Q: The target is a DUF2789 domain-containing protein from Pseudomonadota, with this sequence: MQNHLRTLPELFAQLGLDETPEEFVRRHAPLAPDVALEEAPFWSDAQKAFLATELARDADWAILIDRLDARLRDAPDLPMH

The starting antibody Fv, numbered sequentially along each chain, is: VH: QVQLVQSGAEVKKPGSSVKVSCKASGGTLKSYVISWVRQAPGQGLEWMGWIIPRFGIKNYAQKFQGRVIITADESSNTAYMELNSLKSEDTAVYYCAKLERKKARDLNKSAAIYLGIWGQGTMVTVSS VL: DIVLTQTPLSLPVSLGDQASISCRSSQSLENSYGDSQLHWYLQKPGQSPKLLIYKVSNRQSGVPDRFSGSGSGTDFTLKISRVEAEDLGVYFCSQVDSDIQFTFGAGTKLELK

This is the structural model for those sequences.
């Protein structure tokens, strides 16, 4: 019944990304308020399909995708950088 | 503000097929997940399947596998459910419904997944 | 396959009564994050179902606070503290799994004595 919990680096590996979540957010934030995360222009078509499917299925990845989404939209408040 | 408007009632003979339409307004169908649910007279709700039109991804309930075909037409902003080899037991109101995903405020909790916007229903009567 | 068993199937009440409806799942609905996708819908006569409560205990916008949901694991309850005429209809519990497959209880008809 209890599933193995996933991590953001594991999500990035599934997406074929080799940068850290922090580096990715720094490059792409802020995501415009009217753009859904899974439709953002920086994804490939395969990445969009994975994200959309995992969100719709409420799969193990869905909560991590929501966390990434929040970080991408929080750019005005993001950096203590 | 999103609405789903379904085609009108149908009377069918056993062994025939029915194709019910579900037109979206106030939004773009291809960005939705559309489920089909039926309700026999005086009975409960029975999920039939869903489609994600953007990617052509579908899933059917095992009971309907082989008899149901769910499709979408991006140009008309319309989803369809076709049920083949009709029997009298298929007499029901057929609904399309849009899946809603409500993010949790606490990012340590999962989003809610539910059927939030329903079409008005299409009565399909199968009688000889 | 998950089965949702609602009791009672018919619940006759007088206006102002407290009502309680049970939904029992054949297996735990708790996901890996400790959440349950257990929802309650109300279907009034001649209408499509409408979401009432989501994830066990959260009221949808516009739902009065006389409605409350509770439970965990396999056992869930919907309560109405003071039944009003607008509350009459059929109540369904539902669950959804990670393949977006929905299951509904058979329904509980809330009706006047």

A: Every structure and binding outcome here is a computational estimate, and none has been measured.

Q: What happens in the first trial, with R to S at position 54 in heavy CDR-H2?

A: Predicted affinity is about the same, so the starting design stays. Heavy R54 sits near target K48, another positive charge, while serine makes no lasting contact. Removing that possible repulsion brings no evident benefit.

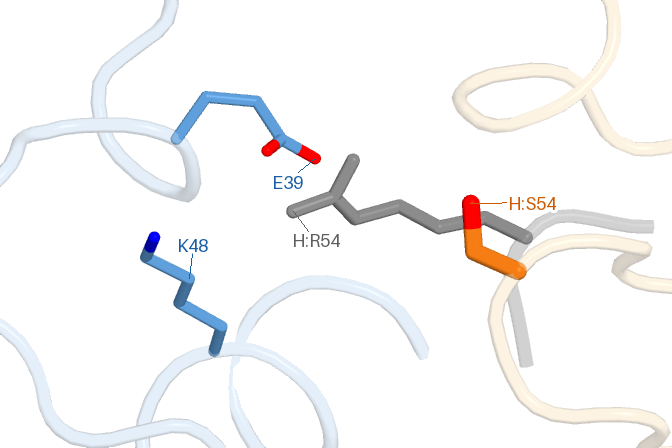
Heavy R to S at position 54 near target E39 and K48, with the old side chain gray, the new one orange and target residues blue. Here and below, any dashes link polar atoms that lie close in one sampled model; the discussion ignores those that don't recur across predictions.

Q: And R to K at heavy position 54?

A: The score again shows little difference, and arginine stays. Lysine forms a salt bridge with target E39 in place of the close approach to K48. With serine and lysine both tolerated, this position appears to contribute little.

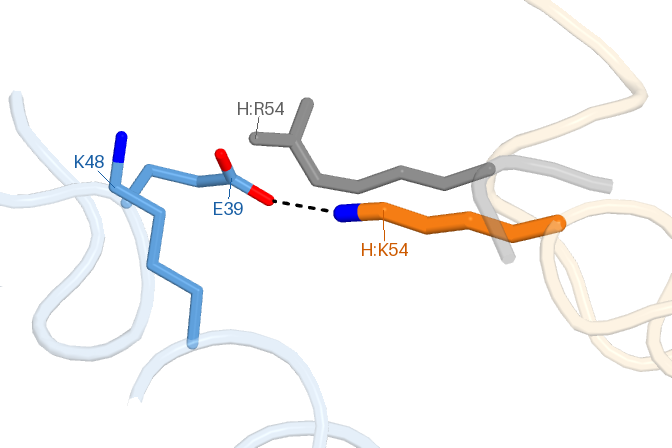
Heavy R to K at position 54, with target E39 and K48.

Q: What about K to R at heavy position 103, L to F at heavy position 107 and D to F at light position 99 together?

A: This variant is predicted to bind worse and is dropped. Originally, heavy K103 forms a salt bridge with target D69, heavy L107 rests against target R67, and light D99 pairs with target R57. The variant cannot be placed reliably on the target. Lost charge pairing or added bulk could be responsible, but the replacements cannot be separated.

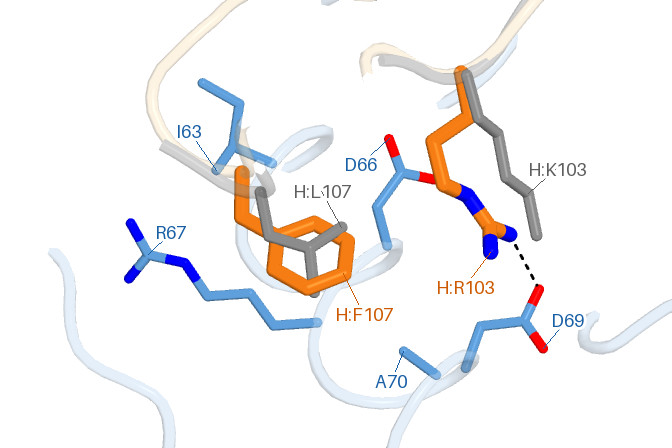
Heavy L to F at position 107 and K to R at position 103, with target I63, D66, R67, D69 and A70.

Q: The next trial combines N to Q at heavy position 108, A to R at heavy position 111 and S to E at light position 98. How does it fare?

A: It is inferior by the score, so the starting design remains. Heavy N108 hydrogen-bonds to target R67, heavy A111 grazes target D58 and D66, and light S98 grazes target R57 and D58. All three replacements are larger and might crowd the interface, though the variant's placement is too uncertain to tell.

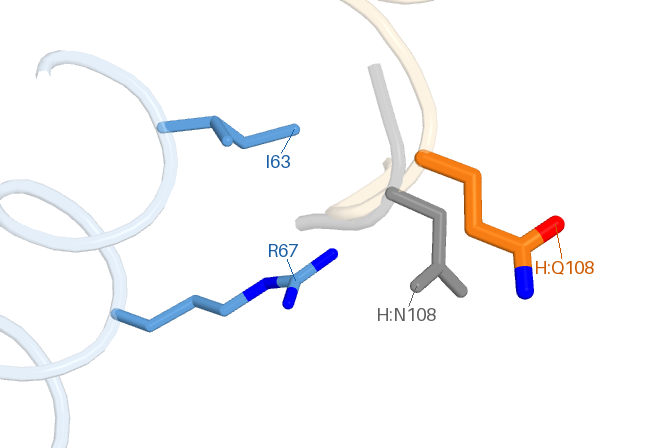
Heavy N to Q at position 108, laid onto the earlier design's pose, with target I63 and R67.

Q: What does I to F at position 100 in light CDR-L3 do?

A: Predicted affinity decreases, and isoleucine stays. It nestles against target A56 and R57, where a helix gives way to a loop. Phenylalanine yields no dependable bound structure, suggesting that its broad, rigid ring suits this spot poorly despite also being hydrophobic.

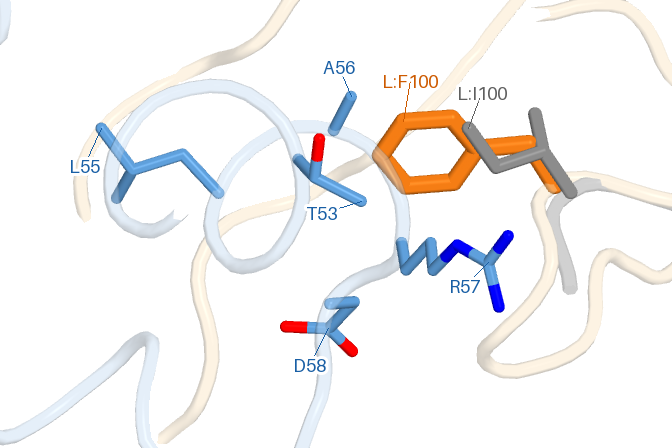
Light I to F at position 100, laid onto the earlier design's pose, with target T53, L55, A56, R57 and D58.

Q: And N to I at position 108 in heavy CDR-H3?

A: Predicted binding is essentially unchanged, and asparagine is kept. Isoleucine cannot make its hydrogen bond to target R67 and only brushes target I63 and R67. That bond therefore looks dispensable.

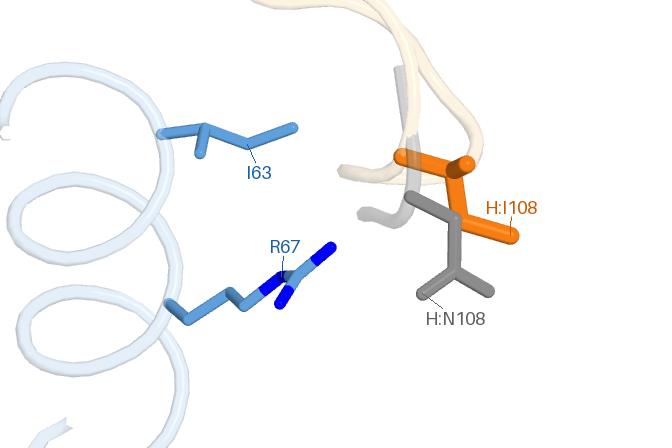
Heavy N to I at position 108, with target I63 and R67.

Q: How about K to Y at position 30 in heavy CDR-H1?

A: This is superior by the score and becomes the best design so far. Neither lysine nor tyrosine holds a persistent contact with the target here, so the contacts do not explain the gain.

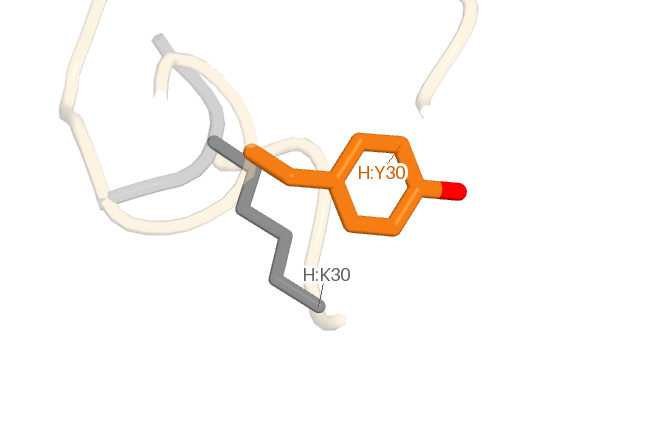
Heavy K to Y at position 30, with no target residue close enough to be drawn.

Q: What follows from S to P at position 110 in heavy CDR-H3?

A: It is predicted to bind worse than the best design so far and is set aside. Serine skims target D58 and I63, whereas proline presses against target A59 and I63. Light Y33 gains a hydrogen bond to target D60, while light Q37 loses one to target D58. Proline's backbone restriction may carry a cost in this version of the loop.

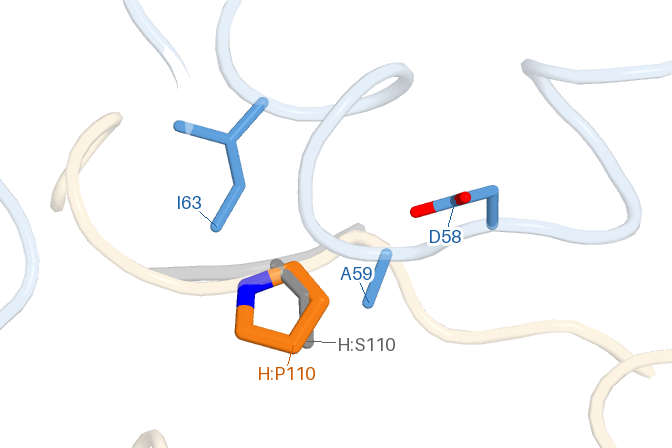
Heavy S to P at position 110, with target D58, A59 and I63.

Q: And R to L at position 101 in heavy CDR-H3?

A: Predicted affinity decreases sharply, so arginine stays. Heavy R101 lies against target L55, hydrogen-bonds to its backbone and forms a salt bridge with target D66. Leucine offers hydrophobic surface but neither polar interaction, which probably explains why no reliable complex emerges.

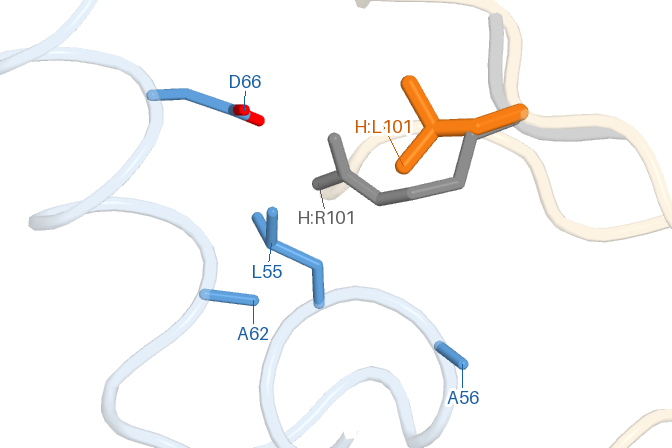
Heavy R to L at position 101, laid onto the earlier design's pose, with target L55, A56, A62 and D66.

Q: What if the heavy chain takes F to V at position 55, R to N at position 101 and I to L at position 113?

A: The combination is far inferior by the score and is discarded, with no trustworthy placement. Heavy F55 normally covers target K48, A49 and A52, and heavy I113 leans on target D58. Valine offers less surface than phenylalanine, and asparagine lacks arginine's reach and charge. Losing heavy R101 could be enough, so this says little about the other replacements.

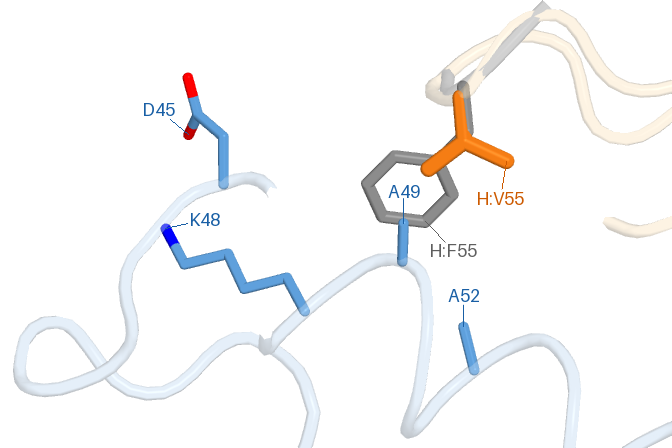
Heavy F to V at position 55, laid onto the earlier design's pose, with target D45, K48, A49 and A52.

Q: Within heavy CDR-H3, what about D to S at position 106, S to P at position 110 and I to R at position 113?

A: Predicted affinity increases, and all three are carried forward in the best design so far. Heavy R113 keeps isoleucine's contact with target D58, adding a salt bridge to it and a hydrogen bond to the target A56 backbone. Heavy P110 settles against target D58 and I63, while position 106 has no stable contact before or after. Heavy L99 now meets target A56 and heavy L107 meets target D66, although light Q37 loses its bond to target D58.

Arginine suits this acidic spot, but no trial tests it alone. Proline was unfavorable by itself, so its effect may depend on its neighbors, or they may outweigh it.

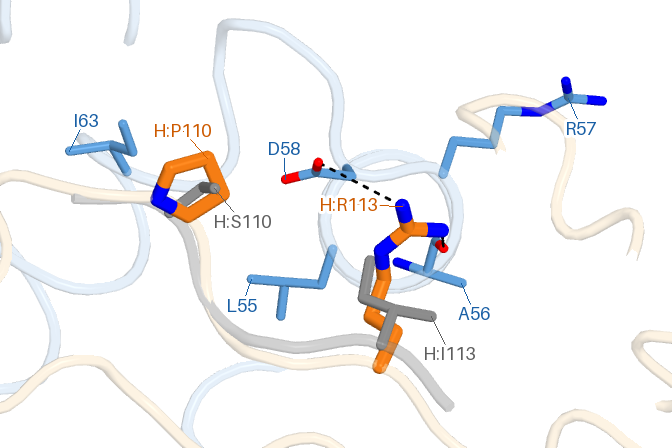
Heavy I to R at position 113 and S to P at position 110, with target L55, A56, R57, D58 and I63.

Q: What does R to Y at heavy position 113 then do?

A: The variant is predicted to bind worse, and arginine is retained. The binder adopts a different pose, with tyrosine against target I63 and hydrogen-bonded to target D66. These contacts apparently do not make up for arginine's links to target D58 and the A56 backbone.

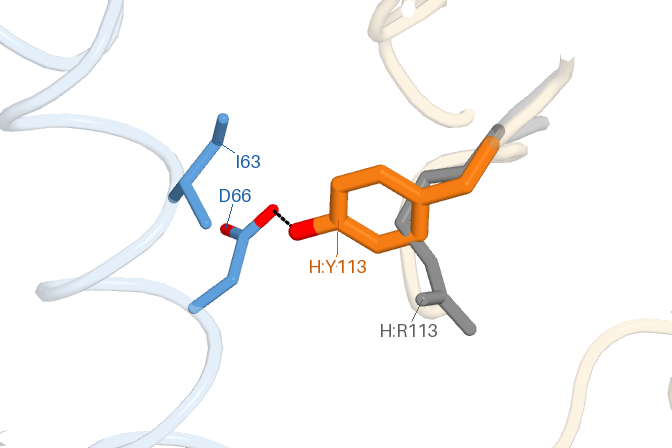
Heavy R to Y at position 113, with the old binder laid onto the new pose, beside target I63 and D66.

Q: And S to Y at position 31 in heavy CDR-H1?

A: The score is about level, so serine stays. It makes only glancing contact with target E39, while tyrosine lies against that residue. The extra surface brings no apparent advantage.

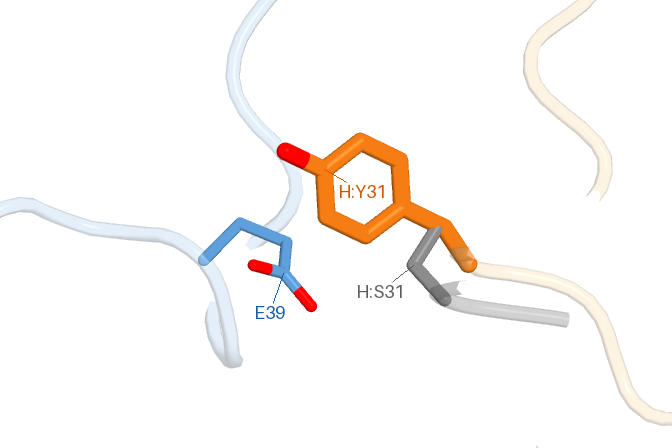
Heavy S to Y at position 31, with target E39.

Q: How does a trial with R to P at heavy position 101, K to E at heavy position 109 and D to S at light position 99 turn out?

A: Predicted affinity decreases greatly, and none is kept. The replacements remove the side chains that form salt bridges from heavy R101 to target D66 and from light D99 to target R57. They also reverse the charge of heavy K109, which lightly touches target I63. The resulting pose is unreliable, and the loss of heavy R101 is again a likely contributor.

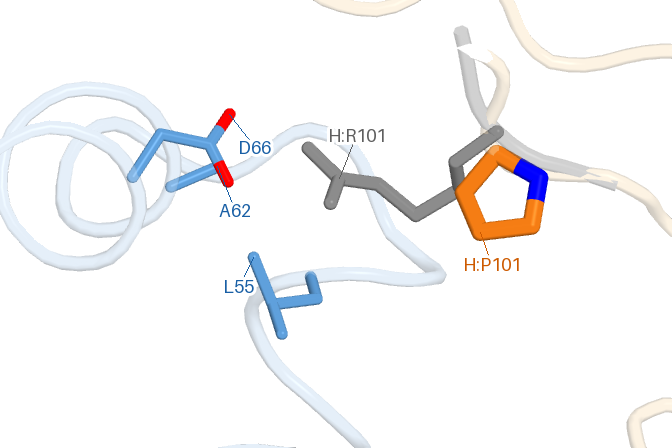
Heavy R to P at position 101, laid onto the earlier design's pose, with target L55, A62 and D66.

Q: What about Q to R at position 101 in light CDR-L3?

A: It is predicted to bind about equally well, and glutamine stays. Neither side chain consistently reaches the target, so the added charge seems to find no partner.

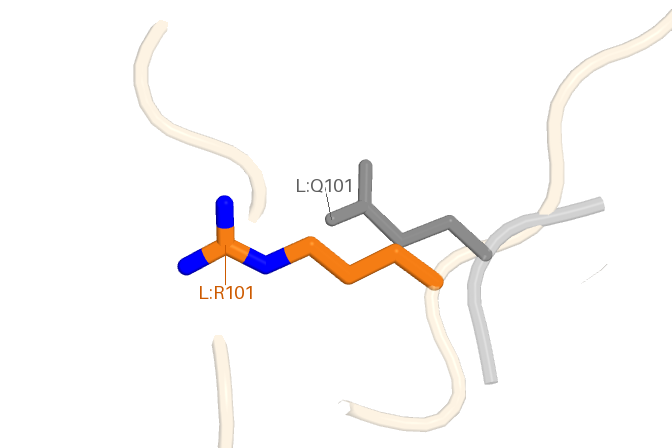
Light Q to R at position 101, with no target residue close enough to be drawn.

Q: And R to I at heavy position 101?

A: This is far inferior by the score and is dropped, with no dependable complex modelled. Like leucine, isoleucine can neither pair with target D66 nor offer a side-chain hydrogen bond to the target L55 backbone. Together they suggest that hydrophobic contact alone is insufficient here.

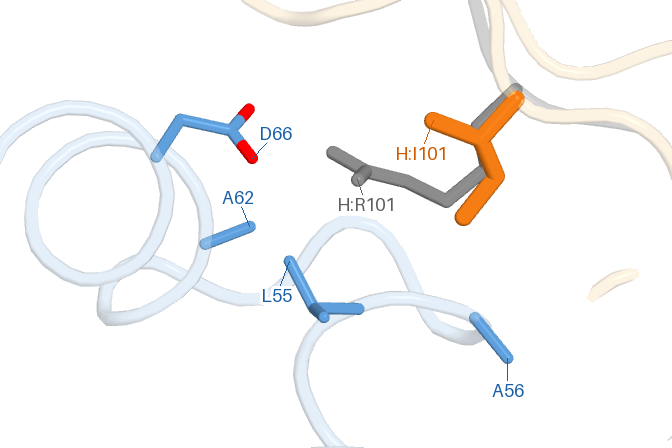
Heavy R to I at position 101, laid onto the earlier design's pose, with target L55, A56, A62 and D66.

Q: What comes of L to S at position 29 in heavy CDR-H1?

A: Predicted affinity increases greatly, making this the best design so far. Leucine has no sustained target contact, whereas serine hydrogen-bonds to target E39. Neighboring heavy Y30 now also lies against E39 and makes hydrogen bonds with it involving each residue's backbone. The small polar side chain may let the whole loop settle around this glutamate.

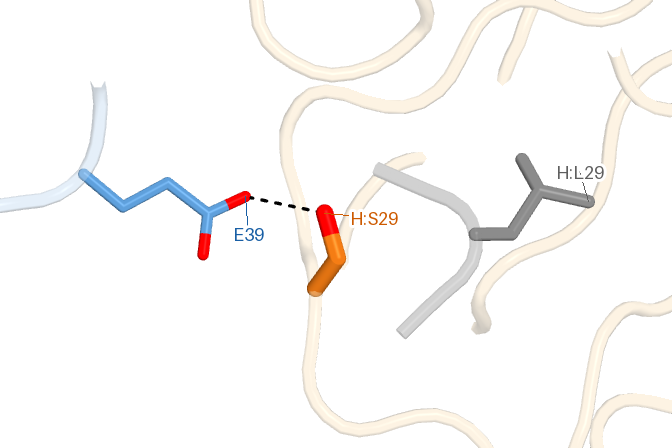
Heavy L to S at position 29, with the old binder laid onto the new pose, beside target E39.

Q: And S to D at heavy position 31, with S to V at light position 98 and I to V at light position 100?

A: The variant is predicted to bind worse and is not kept. Heavy S31 hydrogen-bonds to target E39, whereas aspartate brings a negative charge close to target E38 and E39. Heavy Y30 loses its bonds to target K48 and the E39 backbone, though heavy F55 gains contact with target A52.

Light S98 has a backbone hydrogen bond to target R57 and rests on D58, but valine only grazes them. Light V100 preserves the contacts with target A56 and R57. Charge repulsion is a plausible cause, though no replacement is isolated.

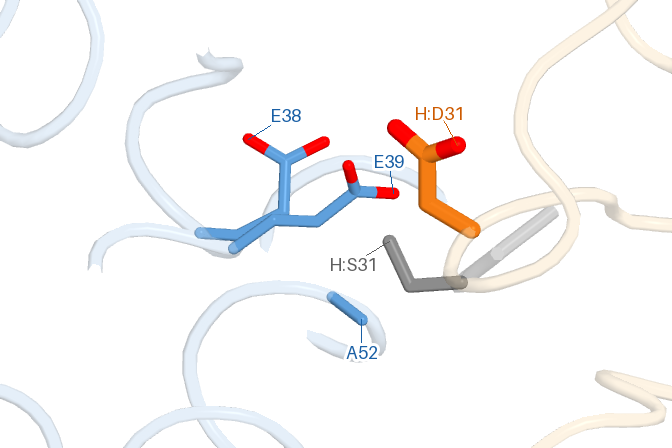
Heavy S to D at position 31, with target E38, E39 and A52.

Q: Which design is best overall?

A: It carries five heavy-chain replacements: L to S at position 29, K to Y at 30, D to S at 106, S to P at 110 and I to R at 113. It is predicted to bind far better than the starting design, with a confidently modelled interface.

Its sequence is: VH: QVQLVQSGAEVKKPGSSVKVSCKASGGTSYSYVISWVRQAPGQGLEWMGWIIPRFGIKNYAQKFQGRVIITADESSNTAYMELNSLKSEDTAVYYCAKLERKKARSLNKPAARYLGIWGQGTMVTVSS VL: DIVLTQTPLSLPVSLGDQASISCRSSQSLENSYGDSQLHWYLQKPGQSPKLLIYKVSNRQSGVPDRFSGSGSGTDFTLKISRVEAEDLGVYFCSQVDSDIQFTFGAGTKLELK

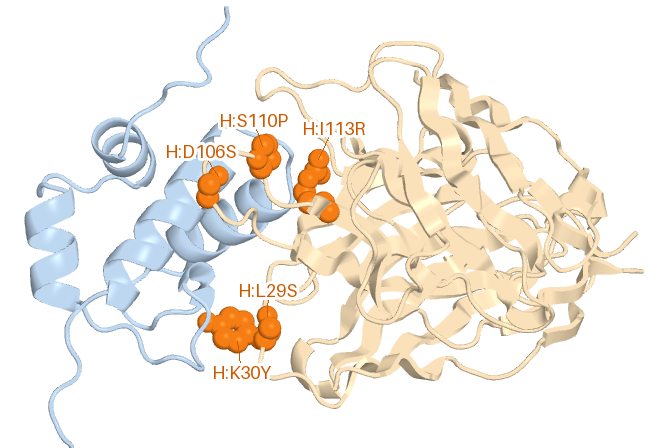
The whole final complex, with the target pale blue, the binder pale orange and side chains that differ from the start as orange spheres.

Q: What does this target want from a binder?

A: The predictions favor arginines that reach both an acidic side chain and a backbone carbonyl. Heavy R101, linking target D66 and L55, has the strongest support, and heavy R113 plays a similar role at target D58 and A56. Around target E39, they favor uncharged hydrogen-bonding residues: heavy S29, Y30 and S31.

The modelled interface also uses aliphatic light I100 against target A56 and R57, and aromatic heavy F55 against target K48 and A49. Salt bridges join heavy K103 to target D69 and light D99 to target R57. These last three binder positions are only tested in combinations, while heavy positions 54 and 108 tolerate the single replacements tried.

The predictions argue against giving up either key arginine, putting phenylalanine at light position 100 or introducing proline alone at heavy position 110. More tentatively, they disfavor a negative charge beside target E38 and E39.